Designing a Minibinder for Glycine Cleavage System H Protein

Target, glycine cleavage system H protein: MKFTEEHEWLRAEDDVIVVGITEHATTQLGDIVFVELPEVGTTVVKDEEIVVIESVKAASDIMAPIDGEIVEVNTALTDNPGLANDDAIGDGWFFKIKPSDPSQMDGLMDEAAYNKLIS

Starting binder, 82 residues: MSKKERKEAIELTEEYIAEAVERLIKYGVDKLELAKLLKETSGDKNSKDYKFYESEYNETKKKIKKELKRFRGYRAELLRLQ

Co-folded model of the target and the binder:
């Protein structure tokens, strides 16, 4: 599992990468009440804003963690945004991306590096 | 502002936040259904059905944008009152 400084987690699953936000991120945001997901088929570049998250305390965005194509989004977050709080690293995933350059994963933090960042 | 006036303003603002969240979730679900209908009818983008779904999809996006602005305004107001 890989992580970004923006508190995204990335898990490889066959030829796609599943992306969500960490439990640390959900704690900082508070209760999530609205999520706007990208359209499936969208080509994205790293650092492009692609998800809008609204909580009771703040707005936040998810940036594309790598270049690629959005191949699936978690529509459960549309009618149940709190799933992102309740199961952040499991069923609360946001989107799946097919990387255009899988080596971009090599530049991301592992869990030990991420845990050091948030400590 | 008196303590009573502040309490009443907080309660009203919380009500508006709850209403905006309900509308945001509803419009988000509407947008998903319209996206599915657009995909199902995309074989003929000149059809009456496709054009209707496209128009409704764009209107739903506008409703989401408007409600998000309202929600953000009410959230800011609530935080200021507390």
């Amino acid at each position: 599992m890989k992580f970004t400084e923006e508190h995204e987690w990335l898990r490889a699953e066959d030829d796609v990468i599943v992306v969500g936000i960490t439990e640390h991120a959900t704690t900082q945001l508070g209760d999530i009440v609205f999520v706007e997901l990208p359209e499936v088929g969208t080509t994205v570049v790293k650092d492009e804003e692609i998800v809008v998250i609204e909580s009771v305390k703040a707005a936040s965005d998810i940036m594309a963690p790598i270049d690629g194509e959005i191949v699936e989004v978690n529509t459960a977050l549309t009618d149940n945004p709190g799933l992102a709080n309740d199961d952040a690293i499991g069923d609360g995933w946001f989107f799946k991306i097919k990387p255009s350059d899988p080596s971009q994963m090599d530049g991301l933090m592992d869990e030990a590096a991420y845990n050091k960042l948030i400590s | 502002m008196s303590k009573k006036e502040r309490k009443e303003a907080i309660e009203l603002t919380e009500e508006y936040i709850a209403e905006a969240v309900e509308r945001l979730i509803k419009y988000g679900v509407d947008k998903l259904e319209l996206a599915k209908l657009l995909k199902e009818t995309s074989g003929d983008k000149n059809s009456k059905d496709y054009k209707f779904y496209e128009s409704e999809y764009n209107e739903t996006k506008k409703k989401i944008k408007k409600e998000l602005k309202r929600f953000r305004g009410y959230r800011a107001e609530l935080l200021r009152l507390q």

The site on the target includes strand residues Val33, Phe34, Glu36 and Glu54, loop residues Glu39, Val40 and Val56 to Ala58, and helical residues Thr75, Thr78, Asp79 and Pro81. This mixture of nonpolar and largely acidic surface faces two binder helices. All structures and binding changes here are computed predictions, not observations.

Each variant is made from, and compared with, the best design so far, called the incumbent. Replacements are always in the binder, and target residues are identified as such.

1. Ile64Pro changes a second-helix residue that rests against target Phe34. Predicted affinity is much lower. Proline only grazes the aromatic ring and, lacking a backbone amide hydrogen, probably disturbs the helix as well. The starting design remains the incumbent.

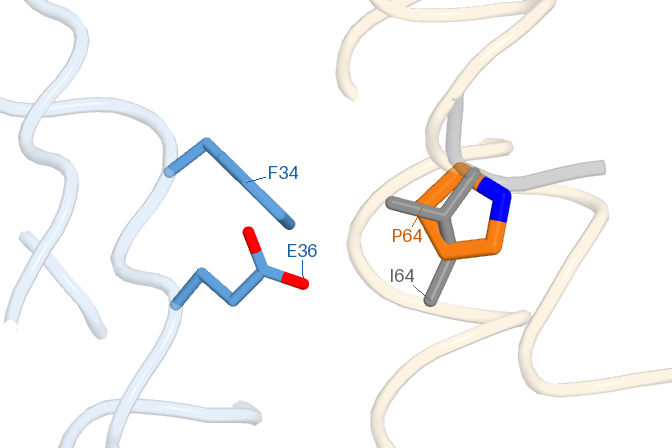
Ile64Pro beside target Phe34 and Glu36, with the old side chain gray, the new one orange and target residues blue. In every panel, a dashed line is a polar contact in that particular model; some don't hold up in repeat predictions, and the text doesn't count them.

2. Ala35Ser + Lys65Arg + Leu79Ile alters Ala35 in the first helix and Lys65 in the second, neither in steady contact, along with Leu79, which brushes target Lys57. The combination is predicted to improve binding and becomes the incumbent. Arg65 forms a salt bridge with target Glu36, Ser35 lightly touches target Glu39, and Ile79 still brushes target Lys57. The new charge pair is a plausible cause, although no replacement is tested alone.

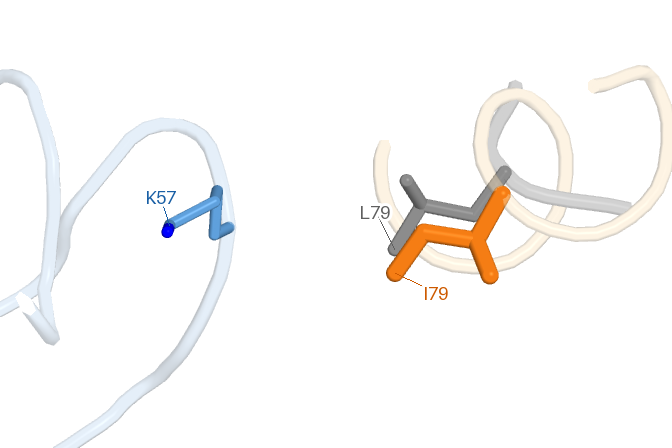
Leu79Ile beside target Lys57.

3. Leu24Ile + Ile64Val + Arg75Gln changes two residues that flank target Phe34, one from each helix, and an arginine in the second helix. Arg75 pairs with target Glu54, hydrogen-bonds to the backbone of target Ser55 and Ala58, and lies along target Val56 to Ala58. Predicted affinity falls sharply, and the model finds no reliable placement for the binder. Altered nonpolar packing and the lost charge could both contribute.

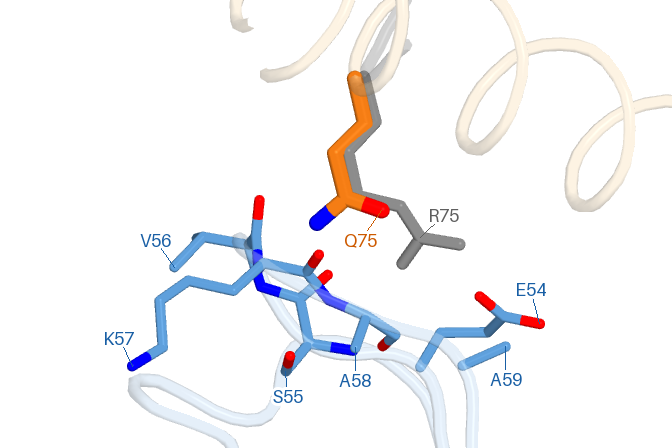
Arg75Gln, overlaid on the incumbent's pose, with target Glu54 to Ala59.

4. Leu24Glu puts an acid in place of a first-helix leucine that contacts target Phe34. This is predicted to impair binding severely. The binder's position becomes uncertain, probably because a carboxylate is costly to bury against an aromatic ring, especially with target acids nearby.

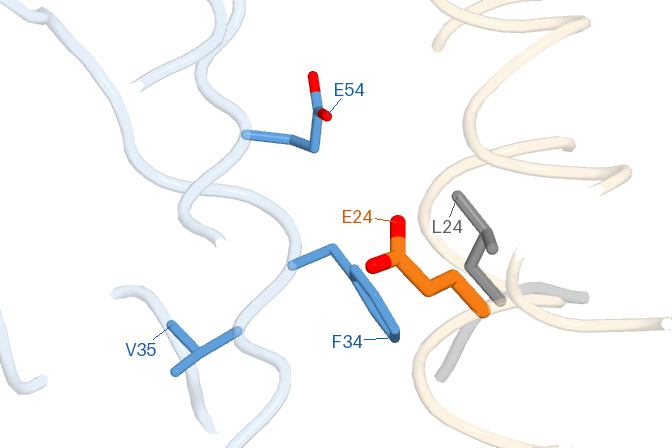
Leu24Glu, overlaid on the incumbent's pose, with target Phe34, Val35 and Glu54.

5. Lys31Arg + Leu68Tyr + Phe71Arg spans both helices. Lys31 forms a salt bridge with target Glu36, Leu68 contacts target Phe34 and Glu54, and Phe71 contacts target Val33 and Glu54. The variant has far lower predicted affinity and no convincing bound arrangement. Position 31 keeps its charge, so crowding by tyrosine or a charge at the nonpolar position 71 seems more likely to be responsible, but the effects cannot be separated.

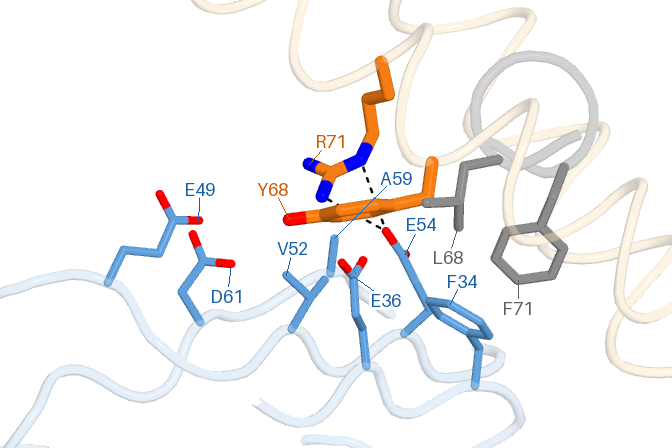
Leu68Tyr + Phe71Arg with target residues including Phe34, Val52 and Glu54.

6. Arg75Tyr replaces only the arginine that engages target Glu54 and the adjoining loop. A large loss of binding is predicted, and the model cannot dock the binder with confidence. Tyrosine is bulky and can hydrogen-bond, but it presumably cannot stand in for a charged guanidinium group that donates hydrogen bonds in several directions.

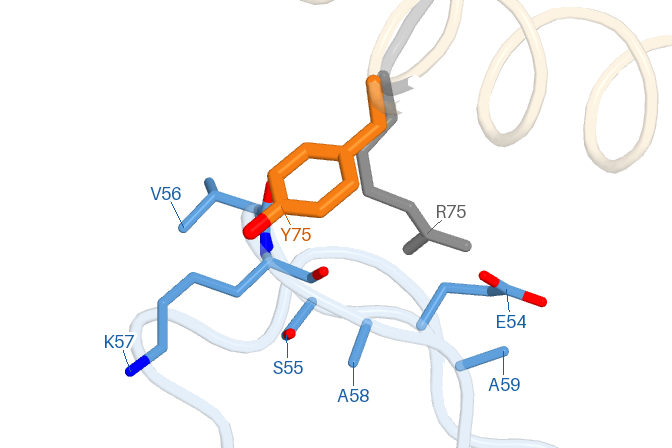
Arg75Tyr, overlaid on the incumbent's pose, with target Glu54 to Ala59.

7. Leu32Lys + Phe71Tyr + Arg75Lys changes a first-helix leucine lying against target Thr75 and Thr78, the ring on target Val33 and Glu54, and the loop-binding arginine. Predicted affinity is again much lower, with no dependable pose. Lysine retains the charge at position 75 without arginine's flat hydrogen-bonding head. That difference may matter, though the other replacements could equally be responsible.

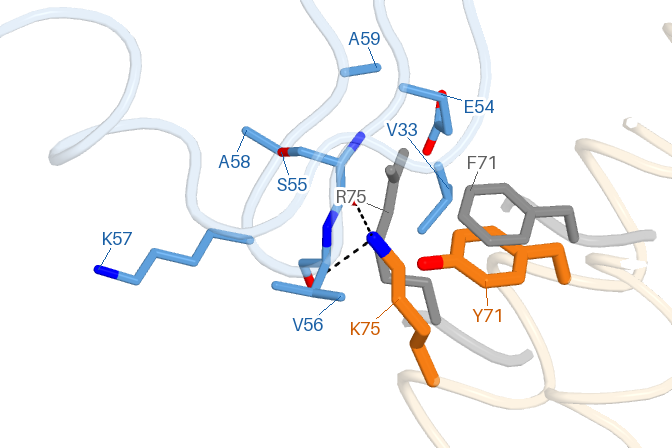
Phe71Tyr + Arg75Lys with target Val33 and Glu54 to Ala59.

8. Tyr57His changes a second-helix residue that hydrogen-bonds to target Glu39. Predicted affinity is higher, and this variant takes over as the incumbent. His57 keeps the same hydrogen bond, so the contacts alone do not explain the gain. The smaller ring may simply fit better beside the acid.

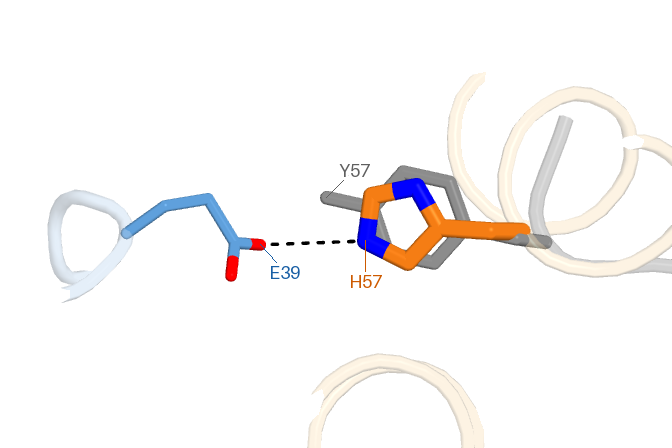
Tyr57His beside target Glu39.

9. Arg75Asn substitutes a short amide for the side chain that reaches target Glu54 and the backbone of target Ser55 and Ala58. It is predicted to impair binding greatly, leaving the complex poorly defined. Asparagine probably lacks both the reach and the charge needed here. With an aromatic and a small polar residue each giving a large predicted loss alone, this position appears highly selective.

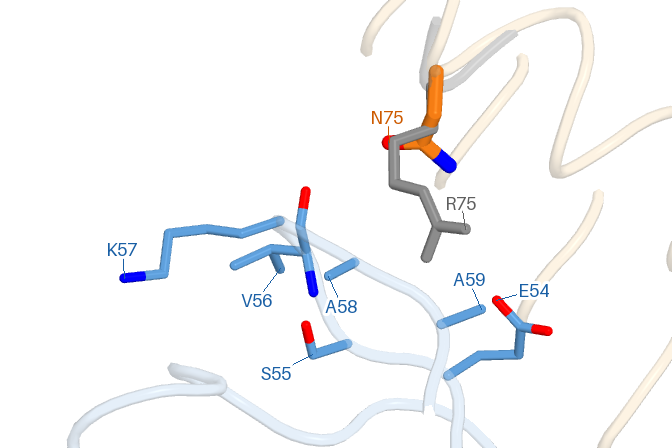
Arg75Asn, overlaid on the incumbent's pose, with target Glu54 to Ala59.

10. Lys31Ile + Arg65His + Arg75Gln replaces both salt-bridge partners of target Glu36, together with the arginine paired with target Glu54. Predicted affinity drops steeply, and no trustworthy pose emerges. Removing so much positive charge opposite an acidic surface is a likely cause. Because position 75 also changes, the variant says little about Lys31 or Arg65 individually.

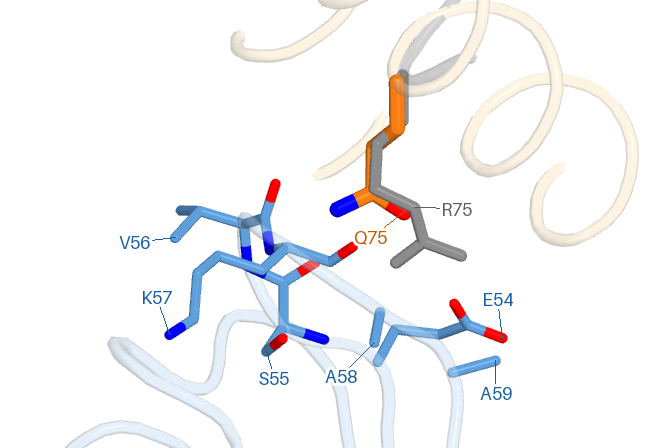
Arg75Gln, overlaid on the incumbent's pose, with target Glu54 to Ala59.

11. Leu32Met + His57Asn + Phe71Trp alters the residues that meet target Thr75 and Thr78, target Glu39, and target Val33 and Glu54, respectively. Together they are predicted to impair binding heavily, and the binder has no well-supported placement. Each keeps roughly the original chemistry, so shape may be the difficulty. Tryptophan could be too large, or asparagine too short.

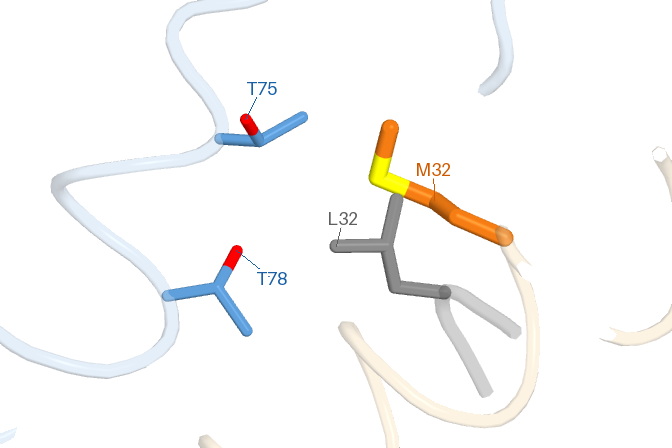
Leu32Met, overlaid on the incumbent's pose, with target Thr75 and Thr78.

12. Glu33Lys reverses a first-helix charge that has no lasting contact with the target. Predicted affinity is essentially unchanged, and the incumbent stays. The lysine finds no partner either, which suggests that positive charge helps little unless it reaches a target acid.

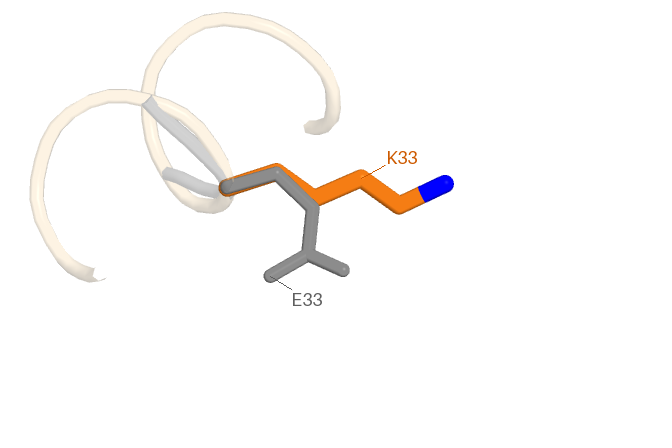
Glu33Lys, with no target residue near enough to draw.

13. Leu68Ala + Phe71Leu + Arg75Gly shrinks successive residues along one face of the second helix, which together cover target Val33, Phe34 and Glu54 to Ala58. The predicted affinity is far below the incumbent's, and the binding mode is unresolved. The variant probably gives up both packing and polar anchoring, and glycine may also loosen the helix.

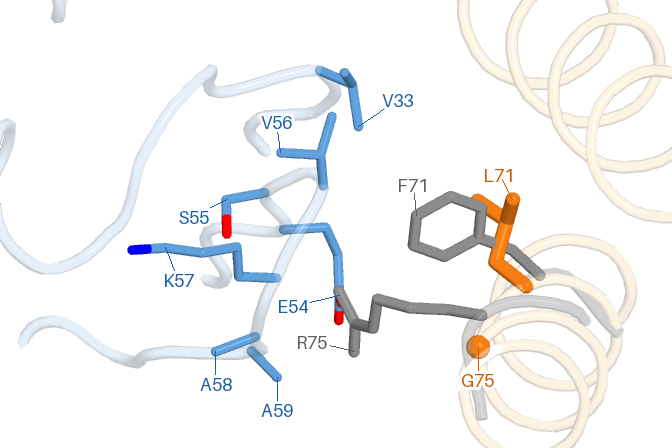
Phe71Leu + Arg75Gly, overlaid on the incumbent's pose, with target Val33 and Glu54 to Ala59.

14. Glu59Lys reverses the charge of a second-helix residue without a steady target partner. Binding is predicted to stay about the same, so the replacement is not kept. Lys59 also makes no stable contact, and the position probably faces solvent.

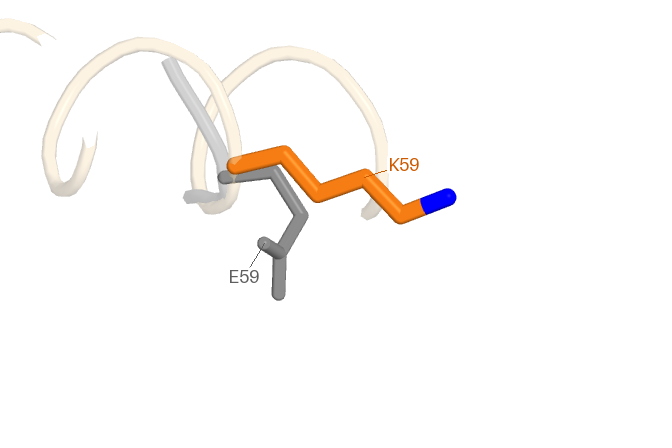
Glu59Lys, with no target residue near enough to draw.

15. Phe71Met exchanges the ring on target Val33 and Glu54 for a flexible nonpolar chain. Predicted affinity is lower. Methionine still touches target Glu54 but loses target Val33. Elsewhere, binder Ile25, Val29 and Arg75 lose their packing against target Pro81, Asp79 and Val56, respectively. These scattered losses suggest that the rigid ring helps seat both helices.

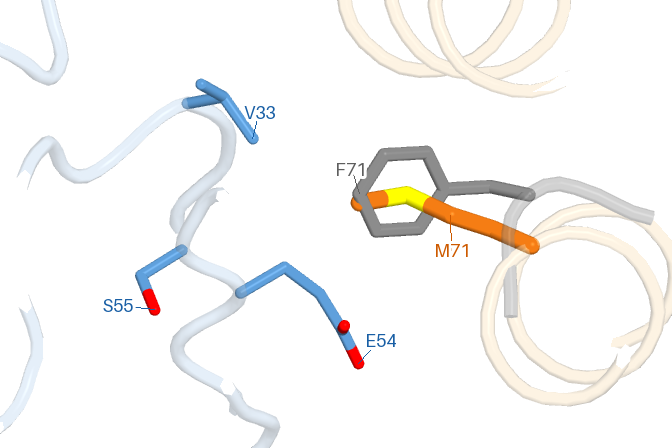
Phe71Met with target Val33, Glu54 and Ser55.

16. Lys7Gln + Ala20Ser + Lys39Arg changes three first-helix residues, none in steady contact with the target. The set is predicted to improve binding and is carried forward as the incumbent. Arg39 now lies against target Val40, and binder Lys31 gains packing on target Glu36, while Gln7 and Ser20 have no steady partners. Arginine may extend the edge of the interface, but its share of the gain is not isolated.

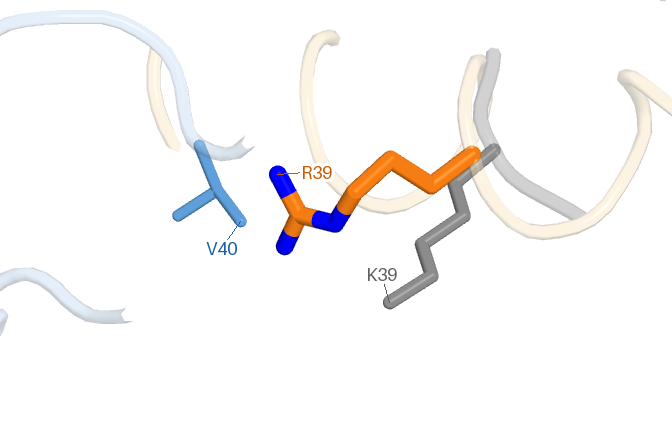
Lys39Arg beside target Val40.

17. Arg72Leu replaces a second-helix arginine that both lies against target Glu54 and forms a salt bridge with it. The replacement is predicted to impair binding markedly. The binder adopts a different pose, in which Leu72 has no steady contact. Target Glu54 therefore appears to need Arg72 as well as Arg75 to hold the original arrangement.

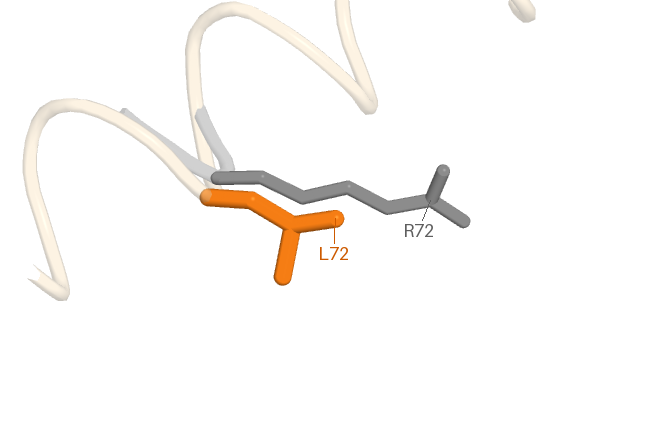
Arg72Leu, with the incumbent overlaid on the variant's pose and no target residue near enough to draw.

18. Leu32Glu introduces an acid where leucine rests on target Thr75 and Thr78. Predicted affinity hardly changes, and the incumbent is retained. Glu32 keeps that packing and hydrogen-bonds to target Thr78, while binder Lys31 gains a salt bridge with target Glu39. These gains may offset the cost of the added charge. Unlike Leu24, this residue faces threonine hydroxyls, which can accommodate a carboxylate.

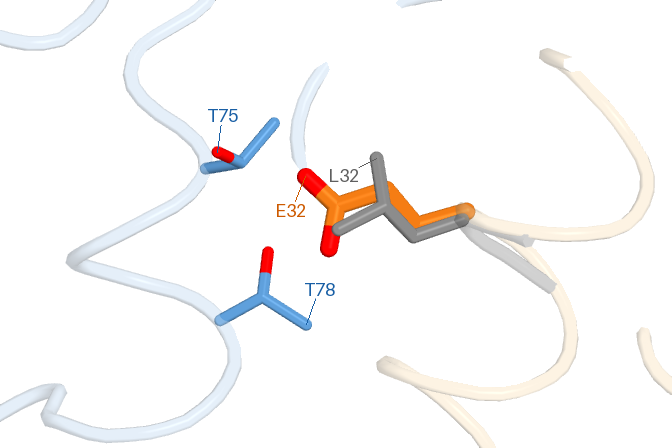
Leu32Glu beside target Thr75 and Thr78.

The best design is variant 16, which carries Lys7Gln + Ala20Ser + Ala35Ser + Lys39Arg + Tyr57His + Lys65Arg + Leu79Ile. Its predicted affinity is far higher than that of the starting binder. The interface is modelled with confidence, and Ser35 now joins His57 in hydrogen-bonding to target Glu39.

Final binder: MSKKERQEAIELTEEYIAESVERLIKYGVDKLELSKLLRETSGDKNSKDYKFYESEHNETKKKIRKELKRFRGYRAELIRLQ

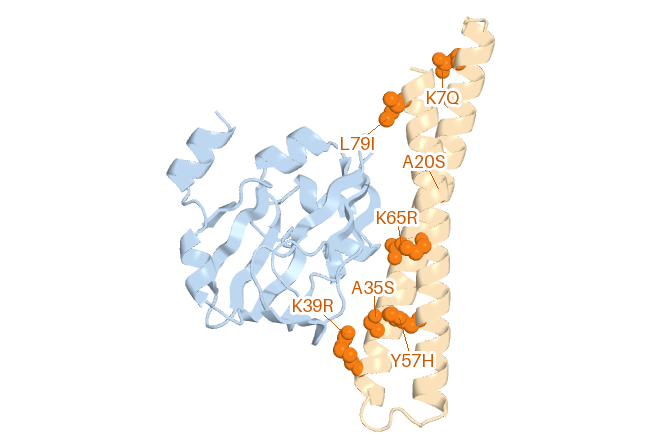
The final complex, with the target pale blue, the binder pale orange and side chains that differ from the start shown as orange spheres.

For this target, the predictions favor arginines at binder positions 72 and 75 to engage target Glu54, with Arg75 also gripping the backbone of the neighboring loop. They favor nonpolar cover for target Val33 and Phe34, supplied by binder Val21, Leu24, Ile64, Leu68 and Phe71, with phenylalanine preferred to methionine at 71. Around this core, histidine is favored over tyrosine opposite target Glu39. The best design also offers Lys31 and Arg65 to target Glu36, Ser35 to target Glu39 and Arg39 to target Val40, although their individual contributions are untested. Binder position 32 accepts leucine or glutamate, and positive charge at 33 or 59 brings no predicted benefit. The changes to avoid are an acid at 24, proline at 64, and loss of either arginine facing target Glu54.